# Nanobody variants against a cyanobacterial PIN domain-containing protein

The target is a PIN domain-containing protein from Cyanobacteriota.

Target sequence: MSYLLDTNHCSYIINGNPQVTDTLKSSSSVTIGISIITYAELLYMTEKSALKSQNLGAVQVFLSDVDLYFIDEETAIIYSRLKSSVFNYFAPQEKSKRRNFSIENLGFSDHDLWIAATAIQHNLTLVSADSDFRRIHQVQPFPLESWV

Starting nanobody, numbered sequentially rather than by an antibody scheme: EVQLVESGGGLVQPGGSLRLSCAASGFGFHFAPYSWVRQAPGKGLEWIGRIDSQSNTDYNPSLKSLVTISRDNSKNTLYLQMNSLRAEDTATYYCAREQLFLEDYDPEGVDGLAYWGQGTTVTVSS

Computed backbone of the complex, before any changes:
Amino acid sequence: MSYLLDTNHCSYIINGNPQVTDTLKSSSSVTIGISIITYAELLYMTEKSALKSQNLGAVQVFLSDVDLYFIDEETAIIYSRLKSSVFNYFAPQEKSKRRNFSIENLGFSDHDLWIAATAIQHNLTLVSADSDFRRIHQVQPFPLESWV
Amino acid sequence: EVQLVESGGGLVQPGGSLRLSCAASGFGFHFAPYSWVRQAPGKGLEWIGRIDSQSNTDYNPSLKSLVTISRDNSKNTLYLQMNSLRAEDTATYYCAREQLFLEDYDPEGVDGLAYWGQGTTVTVSS
Repeated sequence: MSYLLDTNHCSYIINGNPQVTDTLKSSSSVTIGISIITYAELLYMTEKSALKSQNLGAVQVFLSDVDLYFIDEETAIIYSRLKSSVFNYFAPQEKSKRRNFSIENLGFSDHDLWIAATAIQHNLTLVSADSDFRRIHQVQPFPLESWV
Repeated sequence: EVQLVESGGGLVQPGGSLRLSCAASGFGFHFAPYSWVRQAPGKGLEWIGRIDSQSNTDYNPSLKSLVTISRDNSKNTLYLQMNSLRAEDTATYYCAREQLFLEDYDPEGVDGLAYWGQGTTVTVSS
């Protein structure tokens, strides 16, 4: 089983959350990875923390145990199609309302779209409890789980 | 589940040395930083020091010359070496896992610690 973790699940693992860590221990053939977007979010959390050096060290050790997925041309293609599909699914049908409508009006972040695109590109199961991924899943089904 | 069990406490004479162990169970020992903390009878908690995932250490300045913290990731164990022990070092000694990504707290205190062990008692007495 190959998983792509969101930022919250990485934080749960690093902080020893038993619900998430027990799920990992129950699976003997688990490959976990993160997107470069998730890595950037983890780094931002270390930048905000009181013990930046200590937190960065923990993130670096965690990163050595997981696969890191980068954005490339294929990712961009998948992202663009996914973003268009999400817009078309949720946007108002009336053209005057669509003209001023944006993904941000739906509460989506570009970070979520890039993460979902990474999961689709590499046939990974995305692990997140974030409702935004469930909403993206309505538009474009992809393997999606929550461990919390 | 993260669980910590301290051991190695007991009676020791002034001027002696003692090595405490903290055995960790549960996932992710190698990610986490850990602290040692002590509590003398009738006193508050006193942070001793920490060791991060890369074995870098920080110590309470008042205890720095007396203690050394180390870890063995292959055994999921951390250690507190104490030297030149005095009667005032009589206390219950705890290990605790540090929480990451916290903001605006005292890093030389206990507010950032989770998953505490039950403690091991050290008595320094002739």

All structures and effects on binding described here are computed, and none has been tested experimentally.

## Tyr115His

In the binder's CDR3, Tyr115 hydrogen-bonds to the backbone of target Gly16. Swapping it for histidine is predicted to be harmless but no help, so the starting design stays. His115 bonds to the backbone of target Asn15 instead, apparently an even trade.

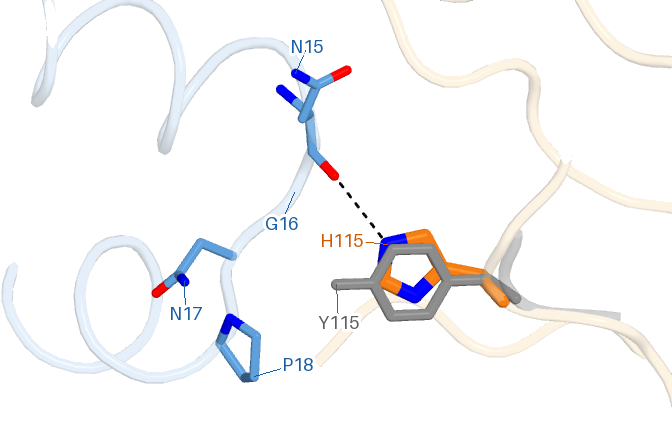
Tyr115His, with the old side chain gray, the new one orange, and target Asn15, Gly16, Asn17 and Pro18 blue. Each close-up shows one of several predicted models, with close polar atoms joined by dashes; the text goes by what most predictions agree on, which may be fewer bonds.

## Gln54Leu and Leu100Val

Binder Gln54, in CDR2, only grazes target Gly57 and Gln60. Leu100, in CDR3, rests against target Ile14, Asn55 and Ala58, with a backbone hydrogen bond to Asn15. With both swaps, predicted affinity rises, making this the best design so far.

Leu54 lies against target Gly57 and Val61, while Val100 keeps leucine's contacts. Nonpolar cover for Val61 may explain the gain, though this variant cannot separate the swaps.

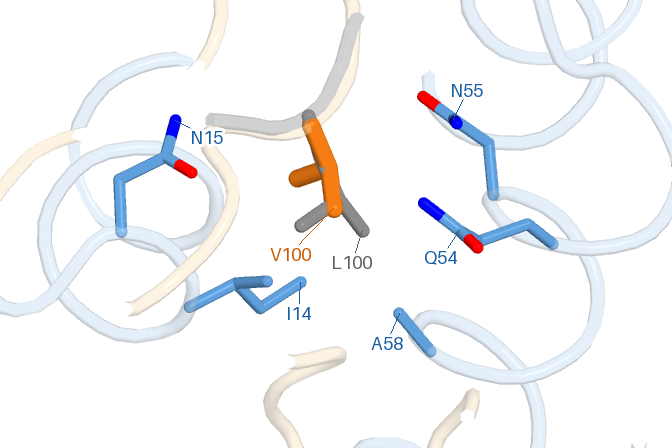
Leu100Val beside target Ile14, Asn15, Asn55 and Ala58.

## Val100Tyr

Tyrosine replaces binder Val100, which sits against target Ile14, Asn55 and Ala58. The calculation strongly disfavors this variant. It yields no reliable bound structure, so the idea that the ring is too bulky remains a guess.

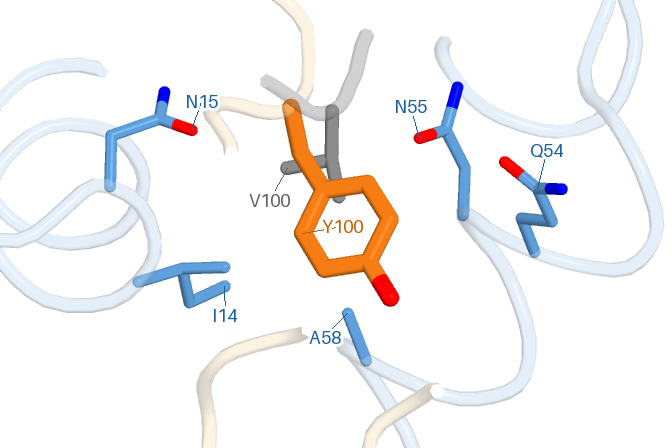
Val100Tyr with target Ile14, Asn15, Asn55 and Ala58.

## Phe101Met

Phe101 of CDR3, nestled among target Ser11, Ile14, Met45, Thr46 and Val59, becomes methionine. Predicted binding is much weaker.

Met101 reaches much the same pocket but misses target Ile14. Binder Val100 also loses contact with Ile14, and binder Leu102 loses its backbone bond to target Ala50. A rigid ring probably seats this loop better than a flexible chain does.

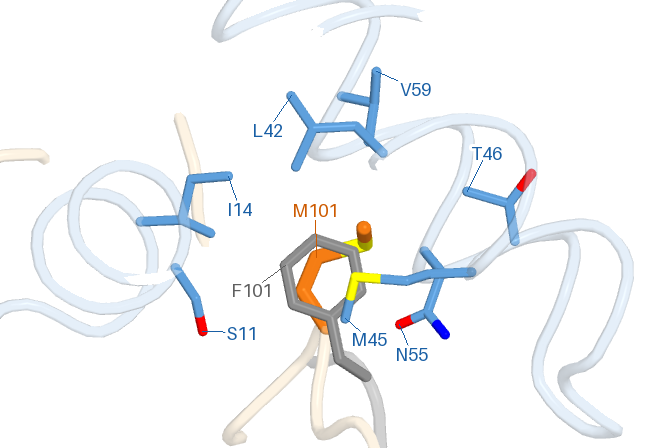
Phe101Met among target Ser11, Ile14, Leu42, Met45, Thr46 and Val59.

## Arg50Tyr and Val100Ile

This variant changes Arg50 of CDR2, which leans on target Leu51, and enlarges binder Val100 beside target Ile14, Asn55 and Ala58. Predicted affinity falls sharply.

Tyr50 meets target Gln54 instead of Leu51, and Ile100 loses target Ala58. Binder Phe101 also loses target Ser11, Ile14 and Met45. Disturbing that ring is a plausible cause, but either swap could be responsible.

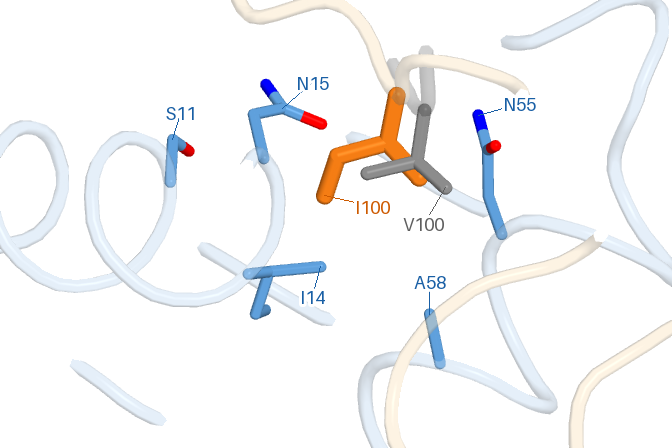
Val100Ile near target Ser11, Ile14, Asn15, Asn55 and Ala58.

## Tyr105Trp

Tryptophan replaces Tyr105, a CDR3 residue touching target Ala50. The swap is predicted to be harmful. Trp105 contacts target Leu51 instead, and the backbone of binder Leu102 gains a bond to target Ser49. These contacts do not readily explain the decline.

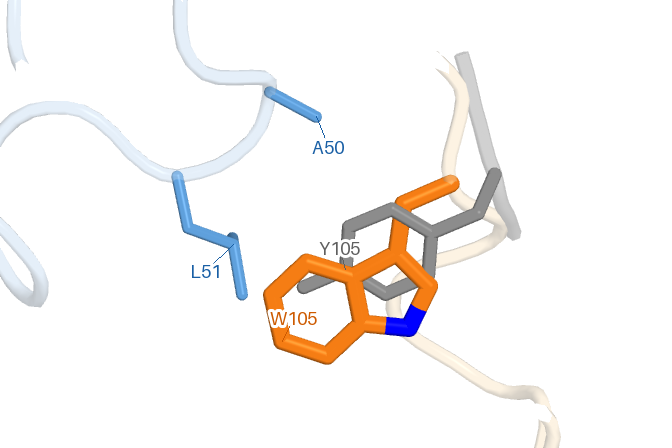
Tyr105Trp beside target Ala50 and Leu51.

## Leu54Gln

Binder Leu54, which covers target Gly57 and Val61, returns to glutamine while Val100 stays. Predicted binding is far weaker, so leucine is retained.

The glutamine touches Gly57 but not Val61. This isolates binder position 54 and suggests that the patch suits a nonpolar side chain better than an amide, which is costly to remove from water.

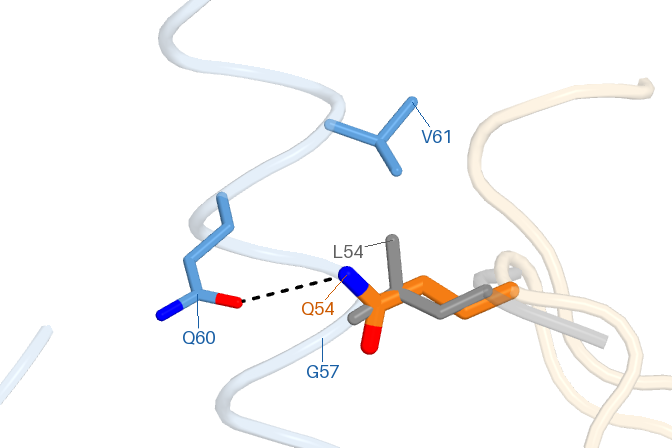
Leu54Gln facing target Gly57, Gln60 and Val61.

## Ser53Ala

Ser53 of CDR2 touches target Val61 and hydrogen-bonds to the backbone of Gly57 and Ala58. Alanine here is favored by the calculation and joins the best design so far.

Ala53 gives up both bonds but keeps Val61, and binder Phe101 now reaches target Leu42. Backbone groups in a helix usually have bonding partners already, so the hydroxyl may not have repaid the cost of its burial.

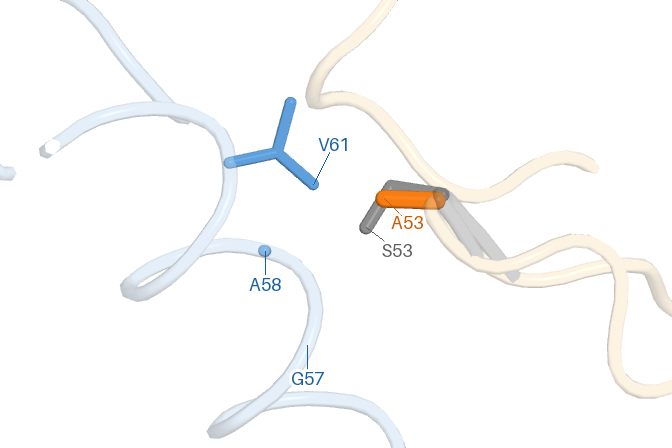
Ser53Ala beside target Gly57, Ala58 and Val61.

## Val100Asn and Tyr115Ser

Two CDR3 residues change: Val100, against target Ile14 and Asn55, and Tyr115, bonded to target Gly16. Together the swaps are predicted to be very harmful.

Asn100 touches only target Asn15, Ser115 has no lasting contact, and CDR2 loses packing against target Leu51 and Gln54. A polar amide probably suits Ile14 poorly, but the missing tyrosine may also matter.

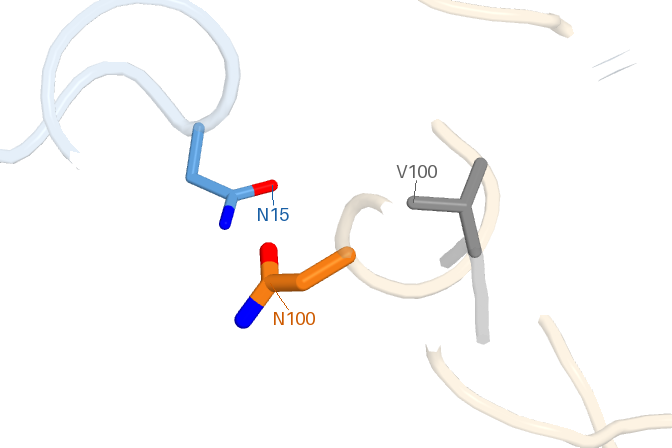
Val100Asn near target Asn15, with the old binder superimposed on the new pose.

## Phe27Asn and Asp52Arg

Phe27 of CDR1 lies across target Ile13, Thr21 and Leu24, while Asp52 of CDR2 touches target Gln54. When they become asparagine and arginine, predicted affinity falls steeply.

The variant cannot be placed reliably on the target. Lost aromatic packing and a longer, oppositely charged side chain are both possible causes.

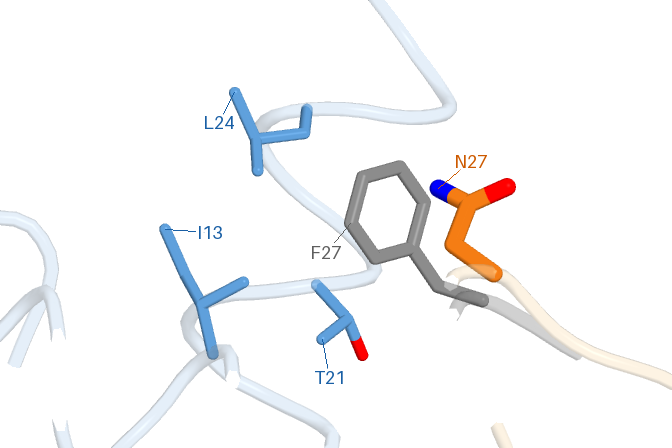
Phe27Asn with target Ile13, Thr21 and Leu24, the variant superimposed on the earlier design's pose.

## Pro33Ile and Tyr105Val

Pro33 of CDR1 has no consistent target contact, and binder Tyr105 rests on target Ala50. Swapping them for isoleucine and valine is predicted to be helpful, and both changes are carried forward.

Ile33 reaches target Gln54, Val105 only brushes Ala50, and binder Glu98 picks up target Leu51. The added packing may outweigh what the tyrosine offered, though neither swap can be credited alone.

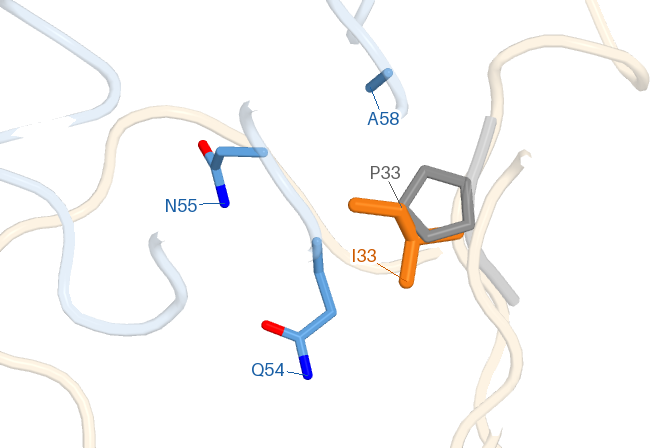
Pro33Ile near target Gln54, Asn55 and Ala58.

## Phe31Ser

Serine replaces Phe31 of CDR1, whose ring spans target Ile13, Ile14, Val61 and Phe62. Predicted binding is weaker. Ser31 retains only Val61, and binder His30 loses its contacts with target Val61 and Asp65. The ring likely both covers this hydrophobic patch and positions its neighbor.

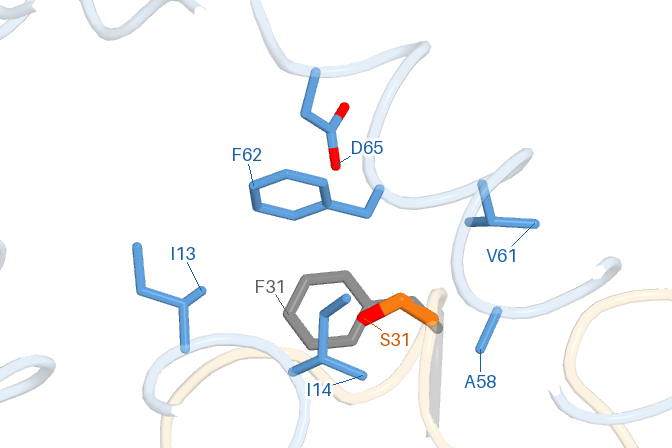
Phe31Ser among target Ile13, Ile14, Val61, Phe62 and Asp65.

## Pro107Tyr

Pro107 of CDR3, which touches target Leu51, becomes tyrosine. Predicted affinity is essentially unchanged, and proline stays. Tyr107 keeps Leu51 and adds packing and a hydrogen bond with target Gln54, gains perhaps offset by losing proline's rigidity.

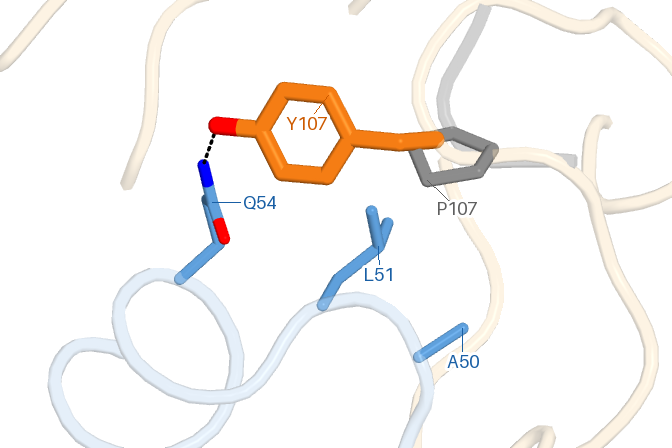
Pro107Tyr beside target Ala50, Leu51 and Gln54.

## Asp52Asn and Leu102Phe

Binder Asp52 touches target Gln54, and Leu102 of CDR3 bonds backbone to backbone with target Ala50. The variant carrying asparagine and phenylalanine is strongly disfavored by the calculation.

Asn52 keeps its contact, but Phe102 moves onto target Met45, Thr46 and Val59, at the pocket used by binder Phe101. The Ala50 bond passes to binder Glu103, and binder Arg50 and Glu98 lose target Leu51. A second ring may pull the loop out of register, although the lost charge could contribute.

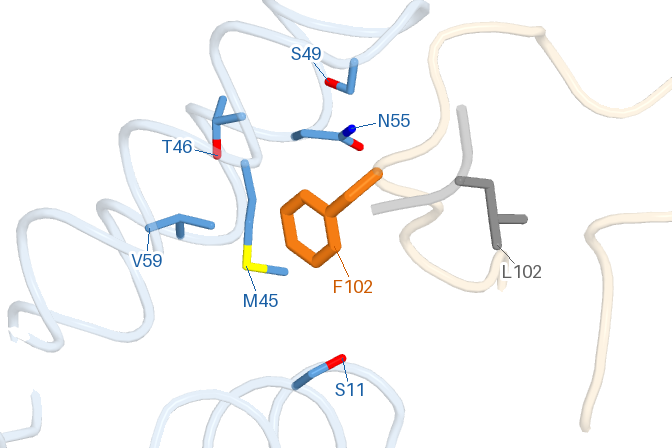
Leu102Phe near target Met45, Thr46, Ser49 and Val59.

## Val100Leu

Binder Val100, against target Ile14 and Asn55, returns to leucine. Predicted binding is about the same, and valine stays. Leu100 keeps those contacts and adds target Ala58. Either residue seems to fit, which supports Gln54Leu as the source of the earlier paired gain.

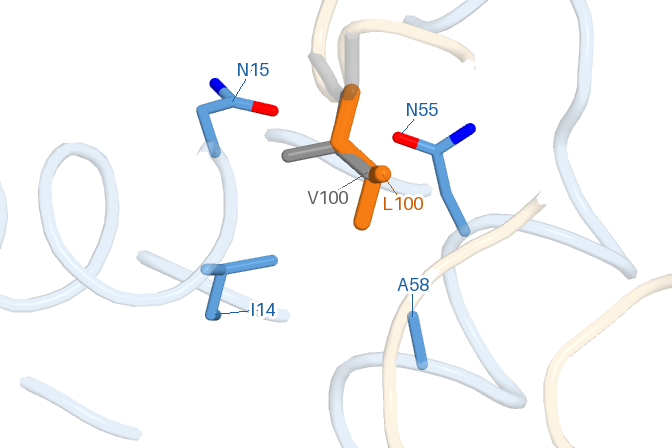
Val100Leu beside target Ile14, Asn15, Asn55 and Ala58.

## Pro33Ile, Ser53Ala, Gln54Leu, Leu100Val and Tyr105Val together

The best design overall carries these five swaps. Its interface is modeled with confidence, and its predicted binding is far stronger than that of the starting nanobody.

Final sequence: EVQLVESGGGLVQPGGSLRLSCAASGFGFHFAIYSWVRQAPGKGLEWIGRIDALSNTDYNPSLKSLVTISRDNSKNTLYLQMNSLRAEDTATYYCAREQVFLEDVDPEGVDGLAYWGQGTTVTVSS

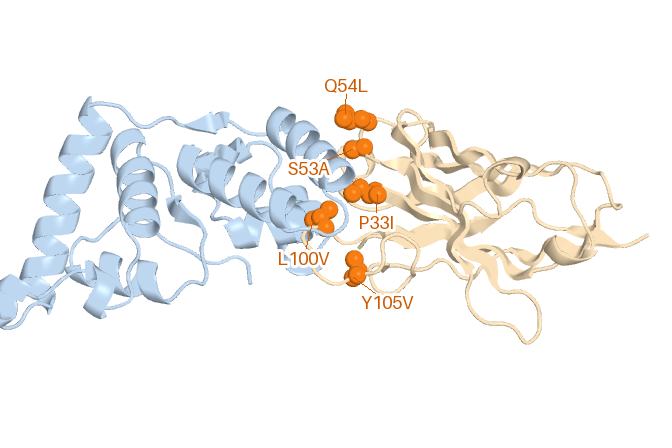
The whole final complex, with the target pale blue, the binder pale orange and side chains that differ from the start as orange spheres.

The predictions favor a binder with phenylalanine at 101, in the pocket around target Ile14, Met45 and Val59, and at 31, over target Ile13, Val61 and Phe62. Binder Phe27 probably matters too, though it is never changed alone. Near target Gly57 and Val61, they favor nonpolar CDR2 residues: a small alanine at 53 and leucine at 54. Binder position 100 accepts valine or leucine, and Ile33 and Val105 are favored as a pair. There is some freedom at 107, which tolerates tyrosine, and at 115, which tolerates histidine.

The calculation disfavors tyrosine at binder position 100, tryptophan at 105, glutamine at 54, and removing the ring at 31 or 101. It also appears safest to preserve the backbone bond from binder Leu102 to target Ala50 and the packing of binder Arg50 on target Leu51, since each disappears in more than one strongly disfavored variant.